Minibinder substitutions against an EfeO-type cupredoxin-like domain

Target, an EfeO-type cupredoxin-like domain-containing protein from Lactobacillus: MFFSNKQKQTIVVDKGYEPSEIHFKQGKPAEITFKVKTDNACLREVDFKSLDQKMDLFAPGKHQIAIPTDQKGEIPFVCGMDMFHGKIVVD

Starting binder, 83 residues: SDRELVERAVEQIRRMSPEEAIELVARVMEILLRRVSERERRNFREMFNMMKERYRNGEFSDEEFKEKLPKFLRLMLEAVESQ

This is the structural model for those sequences.
Amino acid sequence: MFFSNKQKQTIVVDKGYEPSEIHFKQGKPAEITFKVKTDNACLREVDFKSLDQKMDLFAPGKHQIAIPTDQKGEIPFVCGMDMFHGKIVVD
Amino acid sequence: SDRELVERAVEQIRRMSPEEAIELVARVMEILLRRVSERERRNFREMFNMMKERYRNGEFSDEEFKEKLPKFLRLMLEAVESQ
């Protein structure tokens, strides 16, 4: 792998998040890319509340976010309606 | 205006039971969704149905459910305003 040890996960956004649970190893760089397959406004926003970051998945461009992995634990993410949930487990 | 309608609904929801709030949101939804595409209308109706079902199945307290309804109204308003 030419870009060294970065951990990458694509999340498909359609009728929710797939996958909705992601595992990253502590201490290695991590990144999520959201691949949007819906025009449903209820899934427009993703909120990483513990990171104080929101993403507009309907904006142009790639929808990528770096995930901190220096601490073990869970990093939840939710849609703008708090109806669809996901989580990142750093372990 | 659509914004005024939504703002009044959000204020009224605070003083309503969850079932009364459902009825109010349903009426506002029918007004707002006239101006969006058929696909967007379908998406919002499906979301509202899911919200109601999950509440009635006990997944949310009354307070949690009533916090979601203003967010839903705001999403509909944003869809109308972006037409």

The site lay mainly on two target loops, one carrying D39, N40 and C42 and the other M81, D82, M83 and F84. The binder met it with helices 3 and 4 and the loop between them. Every structure and binding outcome here was computed, and none was measured. Each trial placed substitutions in the template, meaning the best design so far, which was initially the starting binder.

Trial 1 made R39->P and K68->Q, and the predicted effect on binding was strongly unfavorable. Binder R39 had formed a salt bridge with target D39, and binder K68 another with target D82. The variant could not be placed reliably on the target. Both charge pairs were removed, and proline may also have distorted helix 3. The template was kept.

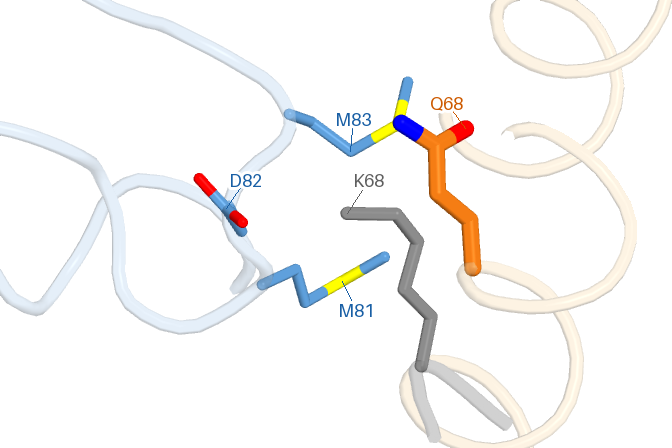
Binder K68->Q near target M81, D82 and M83, with the old side chain gray, the new one orange and target residues blue. These views use one predicted model apiece and draw its polar contacts as dashes; the description keeps to bonds found in a majority of the models.

In trial 2, M50->W and K71->M made the binder inferior to the template in predicted binding, and they were dropped. Binder M50 had rested against target F84, and binder K71 against target M81. No dependable complex emerged, so crowding by the rigid tryptophan was only one possible explanation.

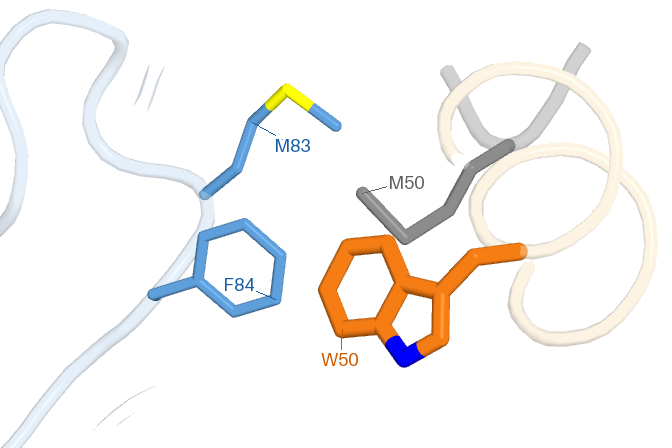
Binder M50->W near target M83 and F84.

Trial 3 combined M51->K, R54->E and L75->A, giving a binder predicted to be far looser than the template, which stayed. Binder M51 had touched target M81 and M83, binder R54 had hydrogen-bonded to the target M83 backbone, and binder L75 had covered target C42 and M81. The variant's position was uncertain. A new charge among the methionines and a smaller side chain at 75 plausibly weakened the nonpolar packing.

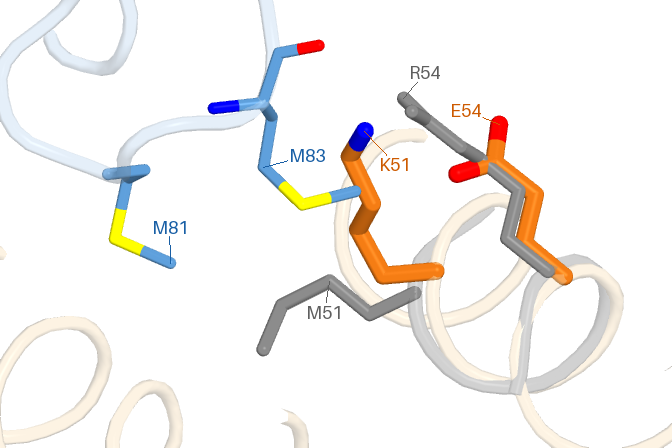
Binder M51->K and R54->E, laid onto the template's pose, near target M81 and M83.

The trial 4 variant, with M47->V, M50->K and F72->L, was predicted to engage the target much less strongly than the template and was discarded. The original side chains had together covered target C42, M81, M83 and F84. The model found no convincing arrangement, perhaps because all the replacements offered less nonpolar surface.

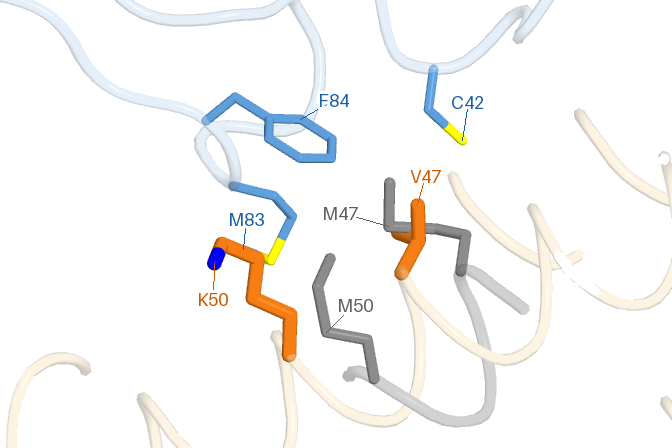
Binder M47->V and M50->K near target C42, M83 and F84.

With M51->F and L75->I in trial 5, modelled target engagement was reduced, and the template stood. Binder F51 still met target M81 and M83, while binder I75 kept target C42 and M81 and added A41. Binder F72 gained target C42, and binder K68 lost target M83. These contacts did not explain the decline.

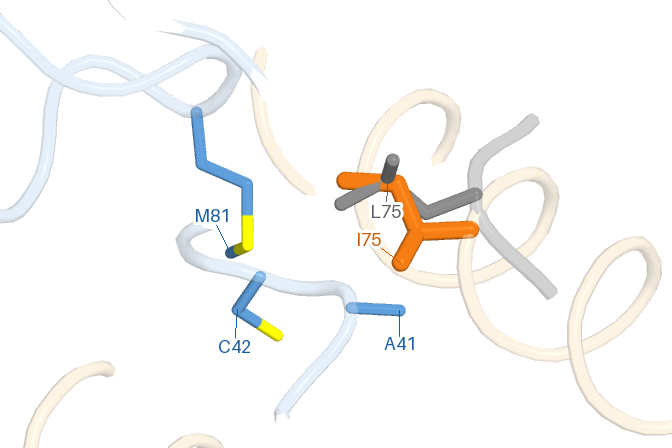
Binder L75->I near target A41, C42 and M81.

In trial 6, F44->Y, M51->L and F60->M appeared to impair predicted binding and were not retained. Binder position 44 shifted from target C42 to A41, and position 51 kept target M83 but lost M81. Binder M60 made no steady contact where phenylalanine had touched target M83, and binder K68 also left that residue. Thinner coverage of the target methionines was a likely cause.

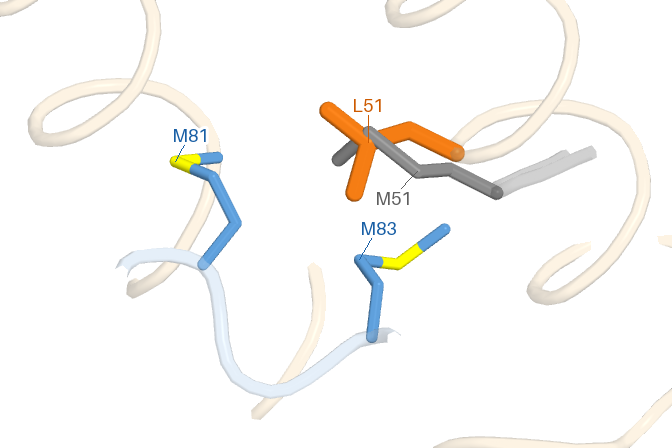
Binder M51->L near target M81 and M83.

Trial 7 introduced N43->Q, K71->W and F72->R, with a strongly unfavorable predicted effect, so the template remained. Binder N43 had lain against target N40, and binder K71 and F72 against target M81. No reliable binding mode was found. Arginine in place of a phenyl ring may have put a charge where it was costly to bury.

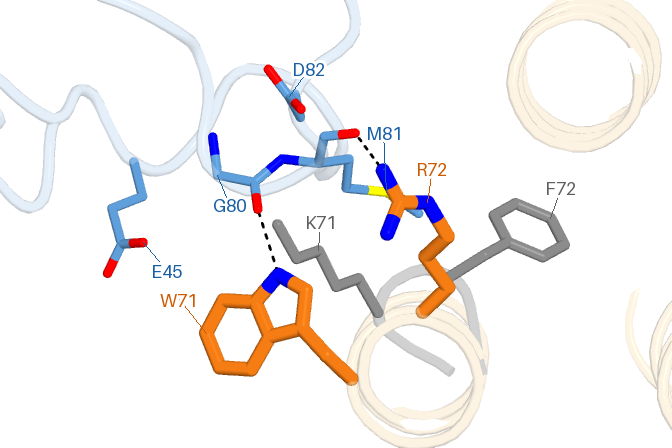
Binder K71->W and F72->R near target E45, G80, M81 and D82.

In trial 8, M51->V, R54->Y and K71->D left the binder far inferior to the template in predicted binding, and they were set aside. The original residues had all touched target M81 or M83. The complex was too uncertain to interpret, although valine has less reach than methionine and aspartate lacks lysine's long aliphatic stem.

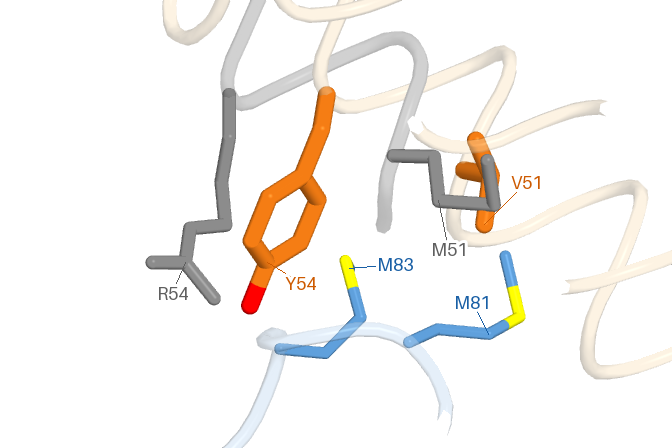
Binder M51->V and R54->Y near target M81 and M83.

Trial 9 paired K68->M with L75->F, and the binder was expected to be much looser than the template, which was kept. Methionine could not reproduce binder K68's salt bridge to target D82, and phenylalanine may have been too bulky for binder L75's place against target C42 and M81. Without a trustworthy structure, neither idea could be checked.

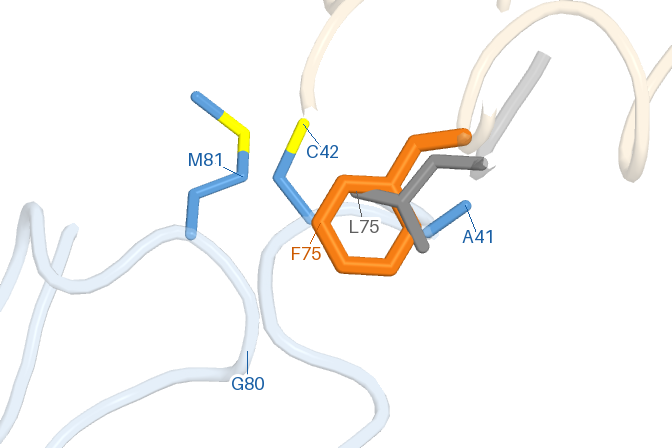
Binder L75->F near target A41, C42, G80 and M81.

The trial 10 variant, carrying N43->R, K71->L and F72->I, was modelled as engaging the target far less strongly than the template and was abandoned. It had no well-defined placement. The substitutions put a longer, charged binder residue by target N40 and reshaped the surface facing target M81, which may have needed more than hydrophobicity alone.

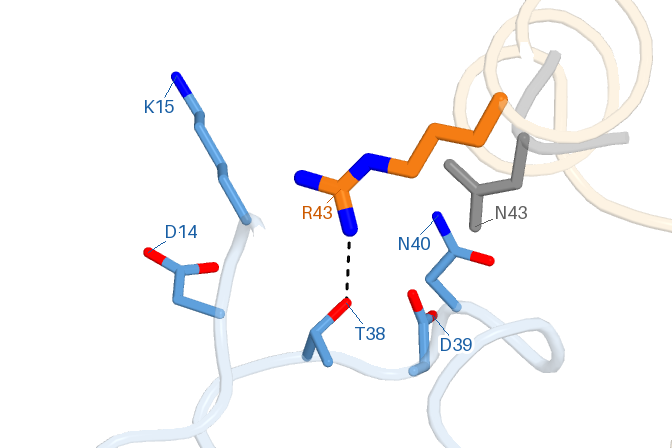
Binder N43->R near target D14, K15, T38, D39 and N40.

With R54->V, K68->M and F72->W in trial 11, predicted engagement was sharply reduced, and the template was unchanged. The side chains that had hydrogen-bonded to the backbone of target M83 and D82 were gone, and the ring against target M81 was enlarged. The variant did not settle on the target, leaving the cause open.

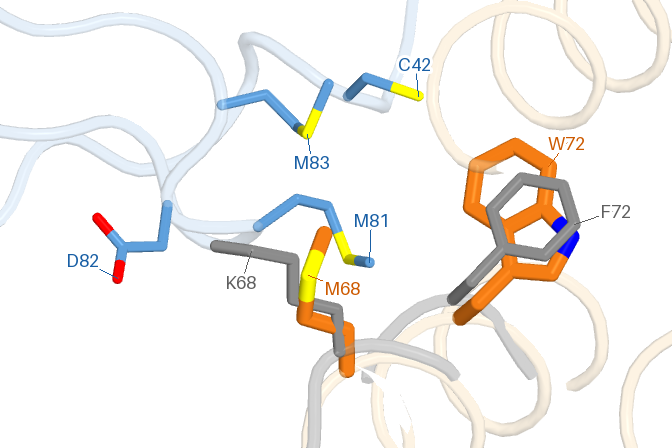
Binder K68->M and F72->W near target C42, M81, D82 and M83.

In trial 12, N43->I, M51->L and L75->M appeared to impair predicted binding severely and were dropped. The original residues had met target N40, C42, M81 and M83, and no credible complex remained. Isoleucine offered no polar partner for target N40, while the other changes may have spoiled the nonpolar fit.

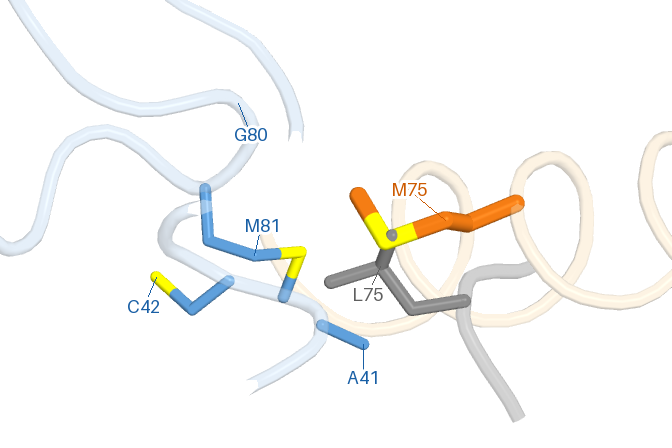
Binder L75->M near target A41, C42, G80 and M81.

Trial 13 made M47->D, R54->L and F60->W, and the predicted effect on binding was favorable. Binder D47 gave up methionine's contact with target F84, kept C42 and M83, and hydrogen-bonded to target N40. Binder L54 and W60 both lay against target M83, although arginine's backbone hydrogen bond was lost. Elsewhere, binder N43 gained a hydrogen bond to target D39, binder F44 left target C42, and binder K68 lost its hold on the target D82 backbone and M83. New polar pairing along one loop, with target M83 still covered on the other, may have outweighed the losses. No substitution could be credited alone, and all three entered the template.

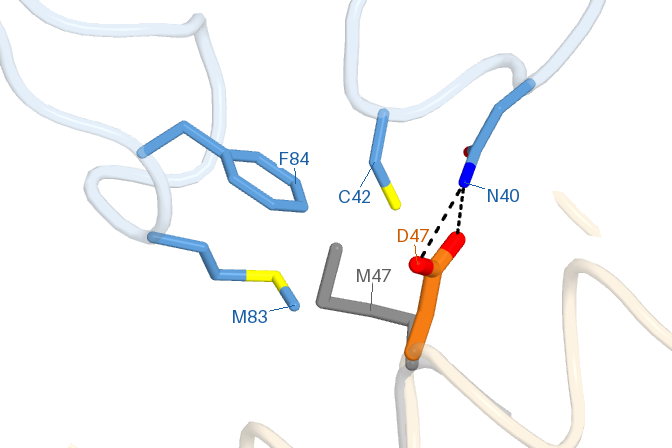
Binder M47->D near target N40, C42, M83 and F84.

In trial 14, V10->A, E40->H and E59->R made the binder superior to the template in predicted binding. None of the original residues had steadily touched the target, and binder A10, in helix 1, still did not. Binder H40 hydrogen-bonded to target D39. From the loop, binder R59 hydrogen-bonded to the backbone of target D82 and M83, and both bonded to and rested against H85 on a target strand. Binder W60 gained packing and a hydrogen bond with target D82, while binder K68 lost its salt bridge. Exchanging glutamates for hydrogen-bond donors probably suited these acidic loops. All three were carried forward.

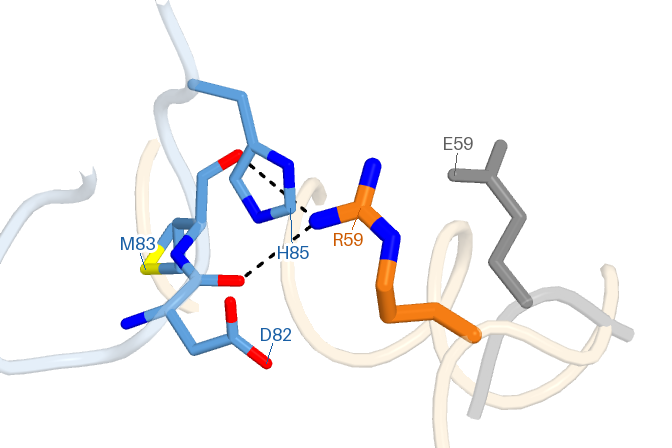
Binder E59->R near target D82, M83 and H85.

Trial 15 combined D2->L and K68->L, giving a binder predicted to be tighter than the template. Binder position 2, in helix 1, had no steady target contact either way. Binder K68 had by now only grazed target M81 and D82, whereas leucine sat against M81. Trading an idle charge for nonpolar contact may have helped, though it was not tested alone. Unlike the earlier replacements at 68, this one removed no salt bridge. Both substitutions joined the template.

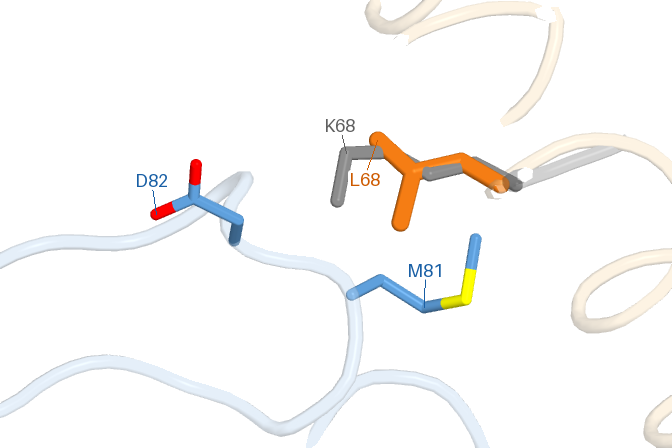
Binder K68->L near target M81 and D82.

The trial 16 variant, with R39->F, D47->E and L75->I, was predicted to engage the target much less strongly than the template and was not adopted. Binder F39 only brushed target D39, where arginine had made a salt bridge. Binder E47 kept target N40 and C42 but lost M83, and binder I75 touched the same residues as leucine. Binder N43 and F44 lost packing against target N40 and A41, respectively, while binder K71 gained a salt bridge with target E45. A loosened grip on the target D39 loop was a plausible cause.

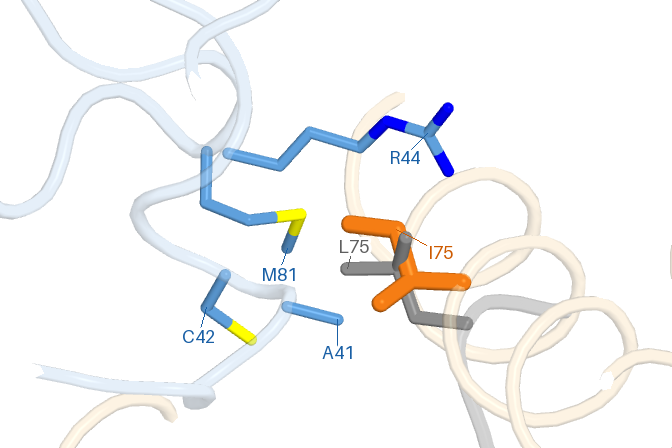
Binder L75->I near target A41, C42, R44 and M81.

The best design came from trial 15, with a confidently modelled interface and far better predicted binding than the start: SLRELVERAAEQIRRMSPEEAIELVARVMEILLRRVSERHRRNFREDFNMMKELYRNGRWSDEEFKELLPKFLRLMLEAVESQ

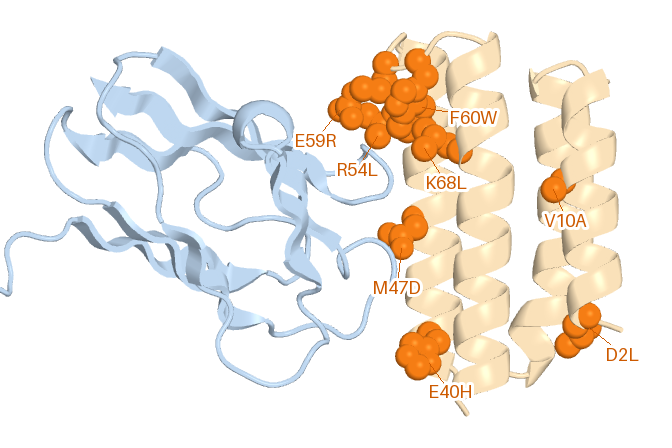
The final complex, with the target pale blue, the binder pale orange and side chains that differ from the start as orange spheres.

The predictions favored a nonpolar center with polar partners around it. Binder M51, L68, F72, L75 and the stem of K71 surrounded target M81, while binder M50, M51, L54 and W60 covered target M83. Binder F44, M50 and F72 supplied contacts with target A41, F84 and C42, respectively. At one edge, target D39 took a positive charge at binder 39 and hydrogen-bonding side chains at 40 and 43, and target N40 paired with a short acid at binder 47. Along the other loop, the favored design had a long donor, binder R59, reaching the target backbone and H85, and binder W60 bonding to target D82. Binder K71 bonded to the target G80 backbone, and binder E78 paired with target R44.

The predictions argued against removing binder R39, placing charges at binder 51 or 72, or replacing binder M50, M51, K71, F72 or L75, even conservatively. Every trial combined substitutions, so these preferences were inferences about positions rather than isolated effects.